Interviewer: At the heart of this site is a loop aspartate, cradled by the backbone of a nanobody's CDR2. It belongs to a tail protein from metagenomes, of which we may have just one domain.

The target is: MARVTRTITSDAFTDPVKLSGYFNLSISGTWTGTITVQRSFDLGDTWHDVDTFTANTEEYGLEPEHTNAVYYRIGAKSSAFTGGSCNLRLSN

The starting nanobody is: QVQLVETGGGLVQAGGSLRLSCATSGFTYSNAINGWYRQAPGKERELVASIWYYGGTIYADSVKGRFTISRDNAKNTISLEMNSLKPDDTAVYYCNIRDSLRPDYSNWGQGTQVTVSS

Predicted complex (target, then binder):
């Protein structure tokens, strides 16, 4: 079982988590801005946007790659968090 | 502004152990990442291990299970404990601090040589 969380009040991301197969995400709280899910194929050196959210969300995703380390994080990119407090989780 | 000083390198026989330390000073990012990288002659610099803001870690496959990265925020140090060393681990080891919101690799130490003899 893999799990990362973070409660953010400004631009920030969770620590990365290695994911494969189905996984869950959770965005909750009272906040404004844009939350972005990202993944990395190079052990966290570079990150690619996967999806974005502007409201509280309970969703799942699927990472089909099984042979390489694929790391995920969720958070707010520079200037994307505009107010409040947001609880973030990625898990499987 | 940011100062990074690596220590603990040296010559060691295969199967041996070393502990590298990196003294950091200057600043703290809210998304700071601390990492150890290495560069062997004729090769590109590669990630060895990184430690993230809440203590999450990433290791290169070649060192996983043998190396341990750690951070002591009270002492402003980042350490890399290296066990079961192999000749292929021979390289200059660099520590680095960066902001995960902005890729910036300009904050490097001078490096410390690790040589593993067979």
């Amino acid at each position: 079982m893999a799990r990362v969380t973070r409660t953010i009040t400004s631009d920030a991301f969770t620590d990365p988590v290695k994911l494969s197969g189905y996984f869950n995400l959770s965005i909750s709280g009272t906040w404004t801005g844009t939350i972005t899910v990202q993944r990395s194929f190079d052990l966290g050196d570079t990150w690619h946007d996967v999806d974005t959210f502007t409201a509280n969300t309970e969703e799942y995703g699927l990472e089909p790659e099984h042979t390489n380390a694929v790391y995920y994080r969720i958070g707010a990119k520079s200037s994307a968090f505009t107010g409040g407090s947001c609880n973030l989780r990625l898990s499987n | 502004q940011v100062q990074l000083v690596e220590t603990g390198g040296g010559l060691v026989q295969a199967g041996g152990s070393l502990r590298l330390s990196c003294a950091t000073s200057g600043f703290t990012y809210s998304n700071a990442i601390n990492g150890w990288y290495r560069q062997a002659p004729g090769k590109e610099r590669e990630l060895v291990a990184s430690i993230w803001y809440y203590g999450g870690t990433i290791y290169a496959d070649s060192v996983k299970g043998r190396f341990t990265i750690s951070r002591d925020n009270a002492k402003n140090t980042i350490s890399l404990e290296m066990n079961s060393l192999k000749p292929d681990d021979t390289a200059v080891y660099y520590c680095n601090i960066r902001d995960s919101l902005r890729p910036d690799y300009s904050n490097w130490g001078q490096g410390t040589q690790v040589t593993v003899s067979s």

How do they meet?

Designer: All structures and outcomes here are computed, with nothing measured experimentally. Numbering each chain sequentially, that aspartate is target Asp15, which hydrogen-bonds to the backbone of binder residues 53 to 56. The binder's Trp52 and Ile58 flank target Pro16, its Asn31 reaches target Arg6, and its Tyr37 and Arg98 hold target Asp45.

Interviewer: Say whether Tyr53Lys, Ile58Leu and Tyr105Leu together raise the nanobody's binding.

Designer: They don't; predicted binding falls. Lys53 puts a positive charge beside target Arg6, where tyrosine had packed. Leu58 keeps the same neighbours, and position 105 has no lasting target contact. Repulsion is plausible, but this design doesn't isolate it.

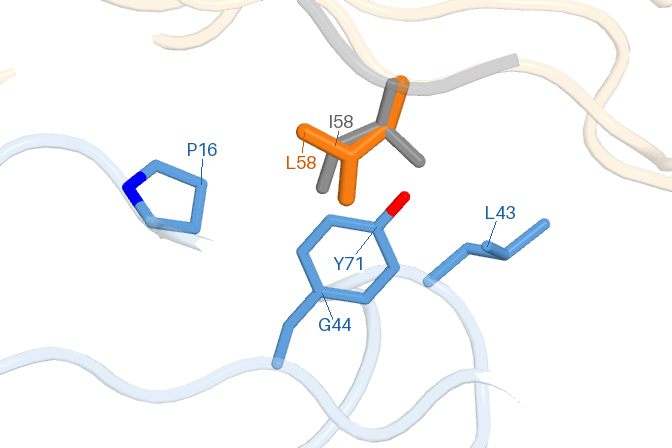
Ile58Leu near target Pro16, Leu43 and Tyr71, with the old side chain gray, the new one orange and target residues blue. These views use one predicted model apiece and draw its polar contacts as dashes; the description keeps to bonds found in a majority of the models.

Interviewer: Back on the starting design, is Asn31Asp harmful or helpful to the complex?

Designer: Helpful, by prediction, so it carries forward. This CDR1 residue trades a hydrogen bond to target Arg6 and packing against Ala12 for a salt bridge with Arg6. Adding a complementary charge at nearly the same size probably explains the gain.

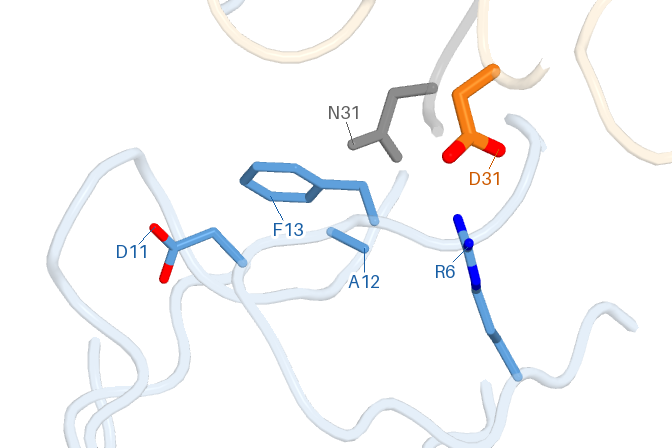
Asn31Asp near target Arg6, Ala12 and Phe13.

Interviewer: What does Ile58Asp do to affinity?

Designer: It sharply lowers predicted affinity. Aspartate gains a salt bridge to target Lys18 and a hydrogen bond to Tyr71, but abandons Pro16 and Leu43. Binder Gly55 and Gly56 also release target Asp15. Polar bonds seem poor compensation for that nonpolar packing.

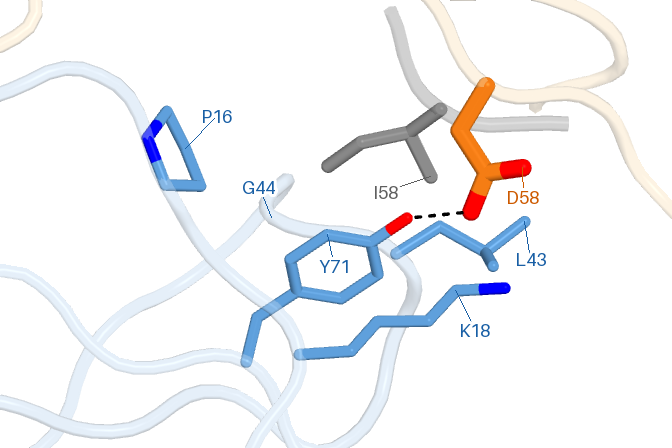
Ile58Asp near target Pro16, Lys18, Leu43 and Tyr71.

Interviewer: Would Tyr54Glu make a stronger or a weaker candidate?

Designer: Stronger, the prediction suggests, and it joins Asp31 in the best design so far. Glutamate keeps the packing against target Arg6 and Asp15, while a salt bridge replaces the hydrogen bond to Arg6. That arginine appears to welcome another acid.

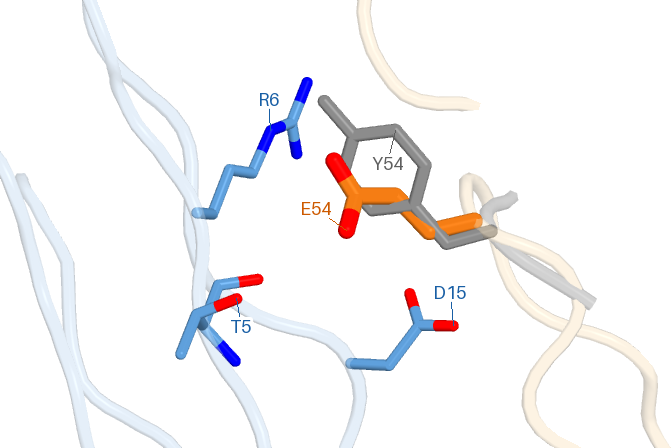
Tyr54Glu near target Thr5, Arg6 and Asp15.

Interviewer: Do Asn34Met, Gly56Thr and Ile58Leu together raise binding?

Designer: They don't; modelled binding is flat, and the set is dropped. Thr56 adds a hydrogen bond to target Asp15 and rests against it and Pro16. Leu58 retains isoleucine's partners, while position 34 in CDR1 makes no steady target contact either way.

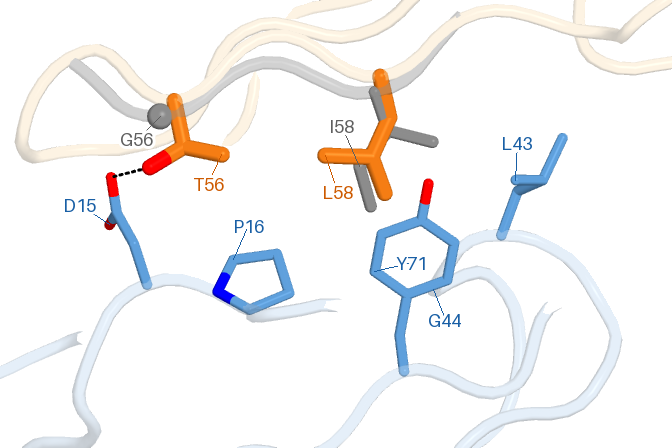
Ile58Leu and Gly56Thr near target Asp15, Pro16, Leu43 and Tyr71.

Interviewer: Is Gly56Thr alone harmful or helpful?

Designer: Neither; it is predicted to be roughly neutral, so glycine stays. Threonine preserves the backbone bond to target Asp15 and makes those same additions, but extra contacts need not mean a better design.

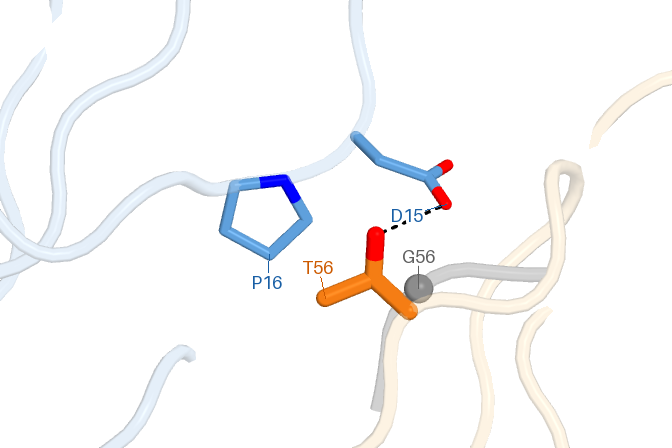
Gly56Thr beside target Asp15 and Pro16.

Interviewer: What do Asp31Leu, Gly55Phe and Gly56His do to affinity?

Designer: They lower computed affinity. Leu31 loses hold of the target, and the salt bridges from binder positions 31 and 54 to target Arg6 vanish. Phe55 keeps only glycine's backbone bond, while His56 adds contacts with target Val4 and Asp15. Lost charge pairing is a likely cause, though the replacements can't be separated.

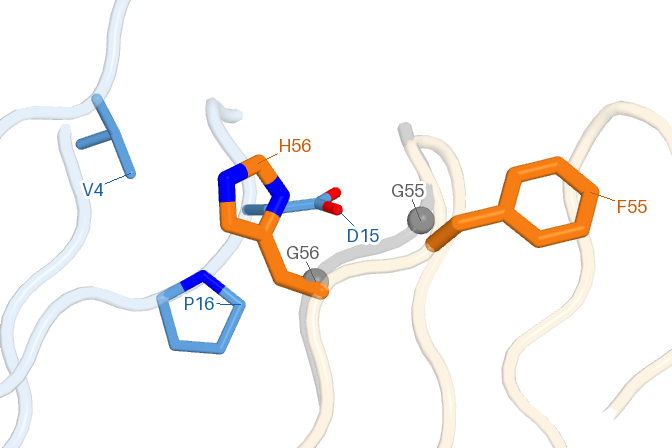
Gly56His and Gly55Phe near target Val4, Asp15 and Pro16.

Interviewer: Would Ile58Leu by itself be a stronger or a weaker candidate?

Designer: Weaker, as modelled. Both isomers lie against target Pro16, Leu43 and Tyr71, so the contacts don't explain it. Isoleucine's branching may fit better, although leucine carries no clear cost alongside Asn34Met and Gly56Thr.

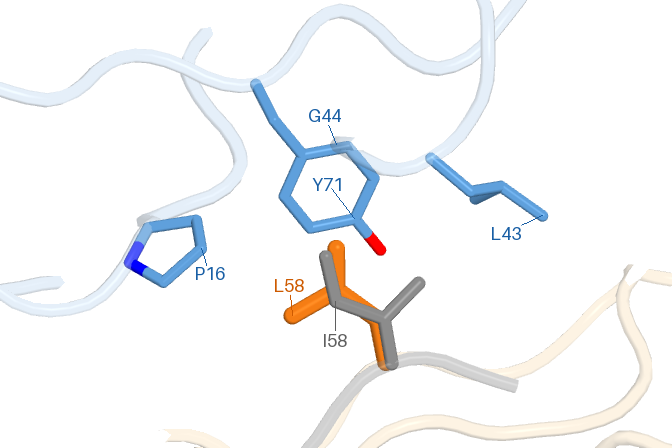
Ile58Leu beside target Pro16, Leu43, Gly44 and Tyr71.

Interviewer: Say whether Arg98Tyr raises binding.

Designer: It doesn't; expected binding drops. This CDR3 arginine forms a salt bridge with target Asp45, whereas tyrosine only grazes the neighbouring Gly44. A neutral ring seems ill suited to this acidic loop.

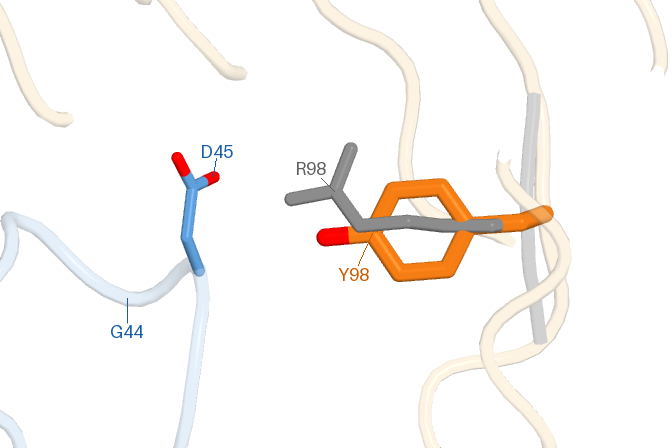
Arg98Tyr near target Gly44 and Asp45.

Interviewer: Is Leu101His harmful or helpful?

Designer: Harmful, in the prediction. Leucine, in CDR3, leans on target Asp11 and Phe13. Histidine keeps those partners and adds hydrogen bonds to the target at Asp11 and Ser78. The contacts offer no clear explanation, though partly burying a polar ring may be costly.

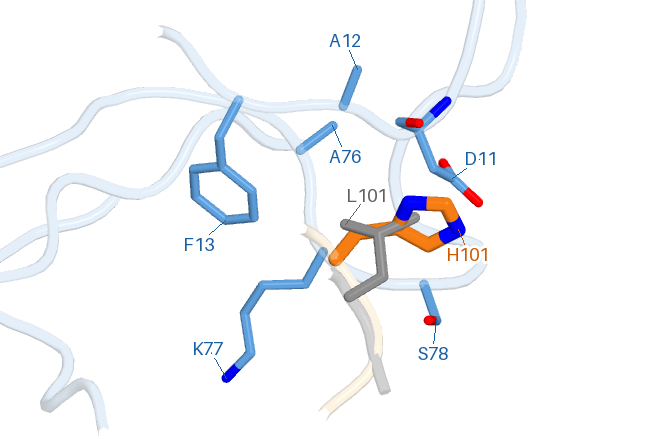
Leu101His near target Asp11, Phe13 and Ser78.

Interviewer: What does Gly55Asp do to affinity?

Designer: Nothing meaningful; predicted affinity holds steady, and the replacement isn't kept. Either residue meets target Asp15 through its backbone alone, which may be why the side chain matters little.

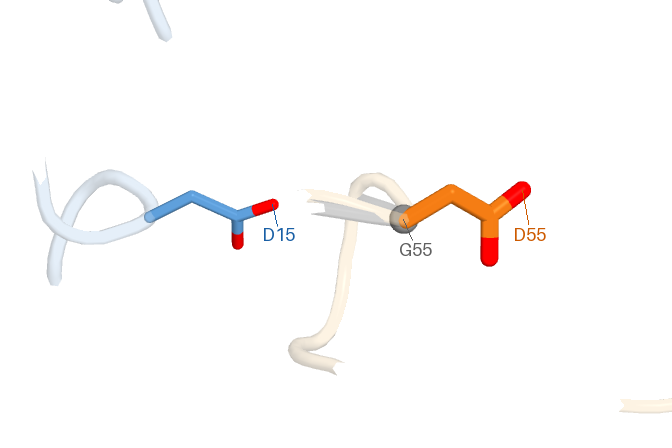
Gly55Asp beside target Asp15.

Interviewer: Would Ile58Thr, Ser100Arg and Arg102Phe give a stronger or a weaker candidate?

Designer: A far weaker one, by prediction. The nanobody can't be placed reliably, so its new contacts are unknown. The replacements alter the residue that fills the patch around target Pro16, put arginine at a position that bonds to target Arg73, and remove a side chain able to hydrogen-bond to target Ser78. Any could contribute.

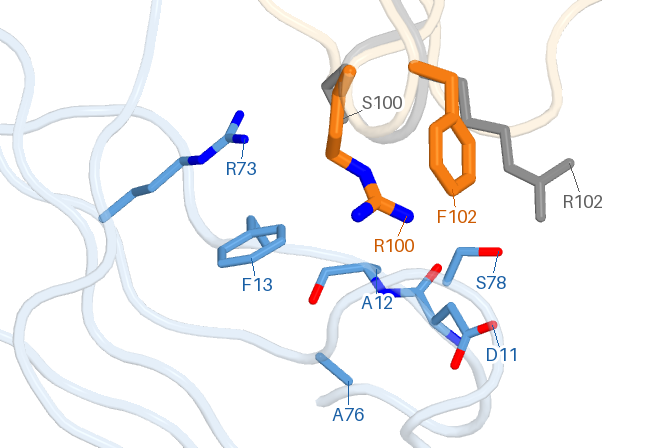
Ser100Arg and Arg102Phe with target Asp11, Phe13, Arg73 and Ser78.

Interviewer: Do Trp52Tyr, Gly56Thr and Leu101Ala together raise binding?

Designer: They do in the prediction, and all enter the best design so far. Tyr52 keeps tryptophan's contacts with target Asp15, Pro16 and Trp47, though not Gly44. Thr56 again adds contacts with target Asp15 and Pro16. The small Ala101 leaves target Phe13 and settles against Lys77 and Ser78, bonding backbone to backbone with the latter.

Elsewhere, binder Asp31 gains target Ala12 and the Phe13 backbone, while binder Glu54 and Arg98 lose their salt bridges. Gly56Thr alone is neutral, which hints at the other replacements or the combination, but none can take sole credit.

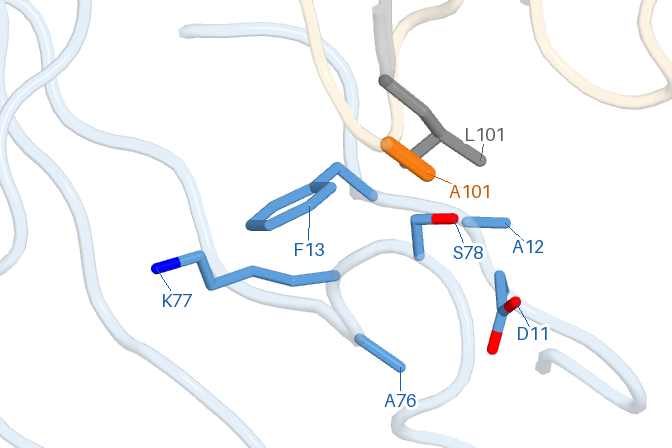
Leu101Ala near target Asp11, Phe13, Lys77 and Ser78.

Interviewer: Is Arg98Asp harmful or helpful?

Designer: Very harmful, as computed. Arginine here hydrogen-bonds to the backbone of target Gly44 and Asp45; aspartate makes no lasting contact, and binder Tyr52 loses target Trp47. A short acid probably can't reach that loop and may be repelled by it.

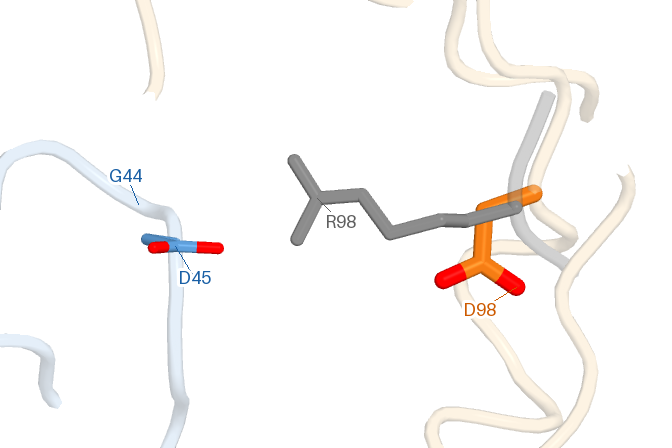
Arg98Asp near target Gly44 and Asp45.

Interviewer: What do Ser30Asn, Tyr52Phe and Ser100Thr do to affinity?

Designer: They lower modelled affinity. Phe52 exchanges target Trp47 for Gly44, Thr100 keeps only the backbone bond to target Arg73, and position 30 has no steady target partner. Binder Arg98 regains its salt bridge, but binder Asp31 loses target Ala12 and Phe13. The blame can't be assigned to one replacement.

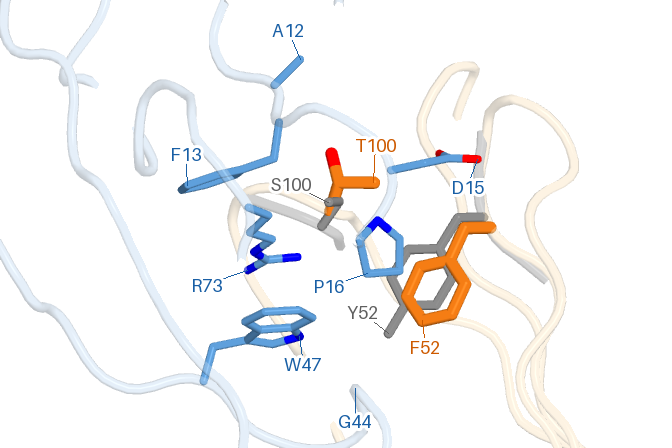
Tyr52Phe and Ser100Thr near target Pro16, Gly44, Trp47 and Arg73.

Interviewer: Would Tyr52Val be a stronger or a weaker candidate?

Designer: Much weaker, the prediction suggests. Valine still touches target Asp15 and Pro16 but misses Trp47, and binder Tyr53 loses its backbone bond to Asp15. A large ring may be needed to span this gap and seat CDR2.

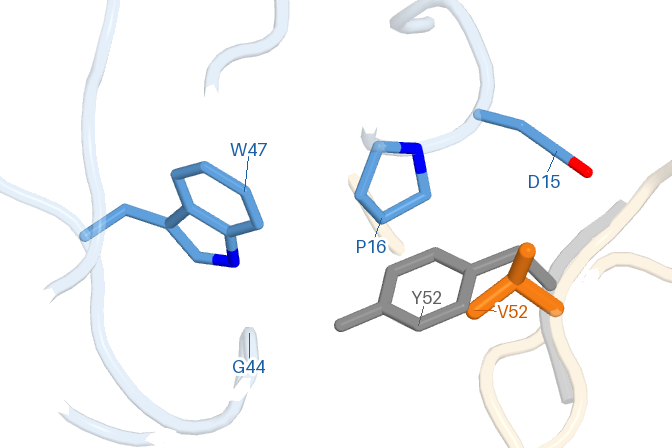
Tyr52Val near target Asp15, Pro16 and Trp47.

Interviewer: Which design is best overall?

Designer: The one carrying Asn31Asp, Trp52Tyr, Tyr54Glu, Gly56Thr and Leu101Ala. It is predicted to be far better than the start, with a confidently modelled interface.

Its sequence is: QVQLVETGGGLVQAGGSLRLSCATSGFTYSDAINGWYRQAPGKERELVASIYYEGTTIYADSVKGRFTISRDNAKNTISLEMNSLKPDDTAVYYCNIRDSARPDYSNWGQGTQVTVSS

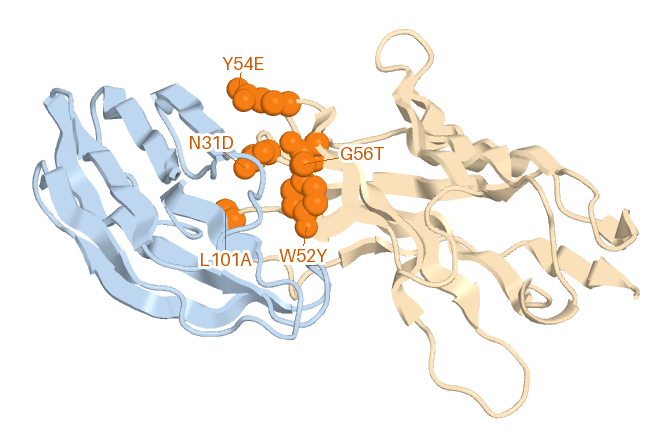
The whole final complex, with the target pale blue, the binder pale orange and side chains that differ from the start as orange spheres.

Interviewer: What does this target want from a binder?

Designer: The predictions favor a CDR2 backbone wrapped around target Asp15, supported by a ring at binder position 52 that reaches target Trp47, and by isoleucine at 58 against target Pro16, Leu43 and Tyr71. They favor acids at binder positions 31 and 54, although only Asp31 keeps its salt bridge to target Arg6 in the end. In CDR3, they favor Arg98 facing target Gly44 and Asp45. Binder Ser100 and a small Ala101 also look suitable, on evidence from combined replacements, while positions 55 and 56 tolerate aspartate and threonine respectively.

On the binder, the predictions argue most strongly against aspartate at 58 or 98 and valine at 52. They also disfavor Leu58 on its own, Tyr98, His101 and, less certainly, positive charges beside the target's arginines.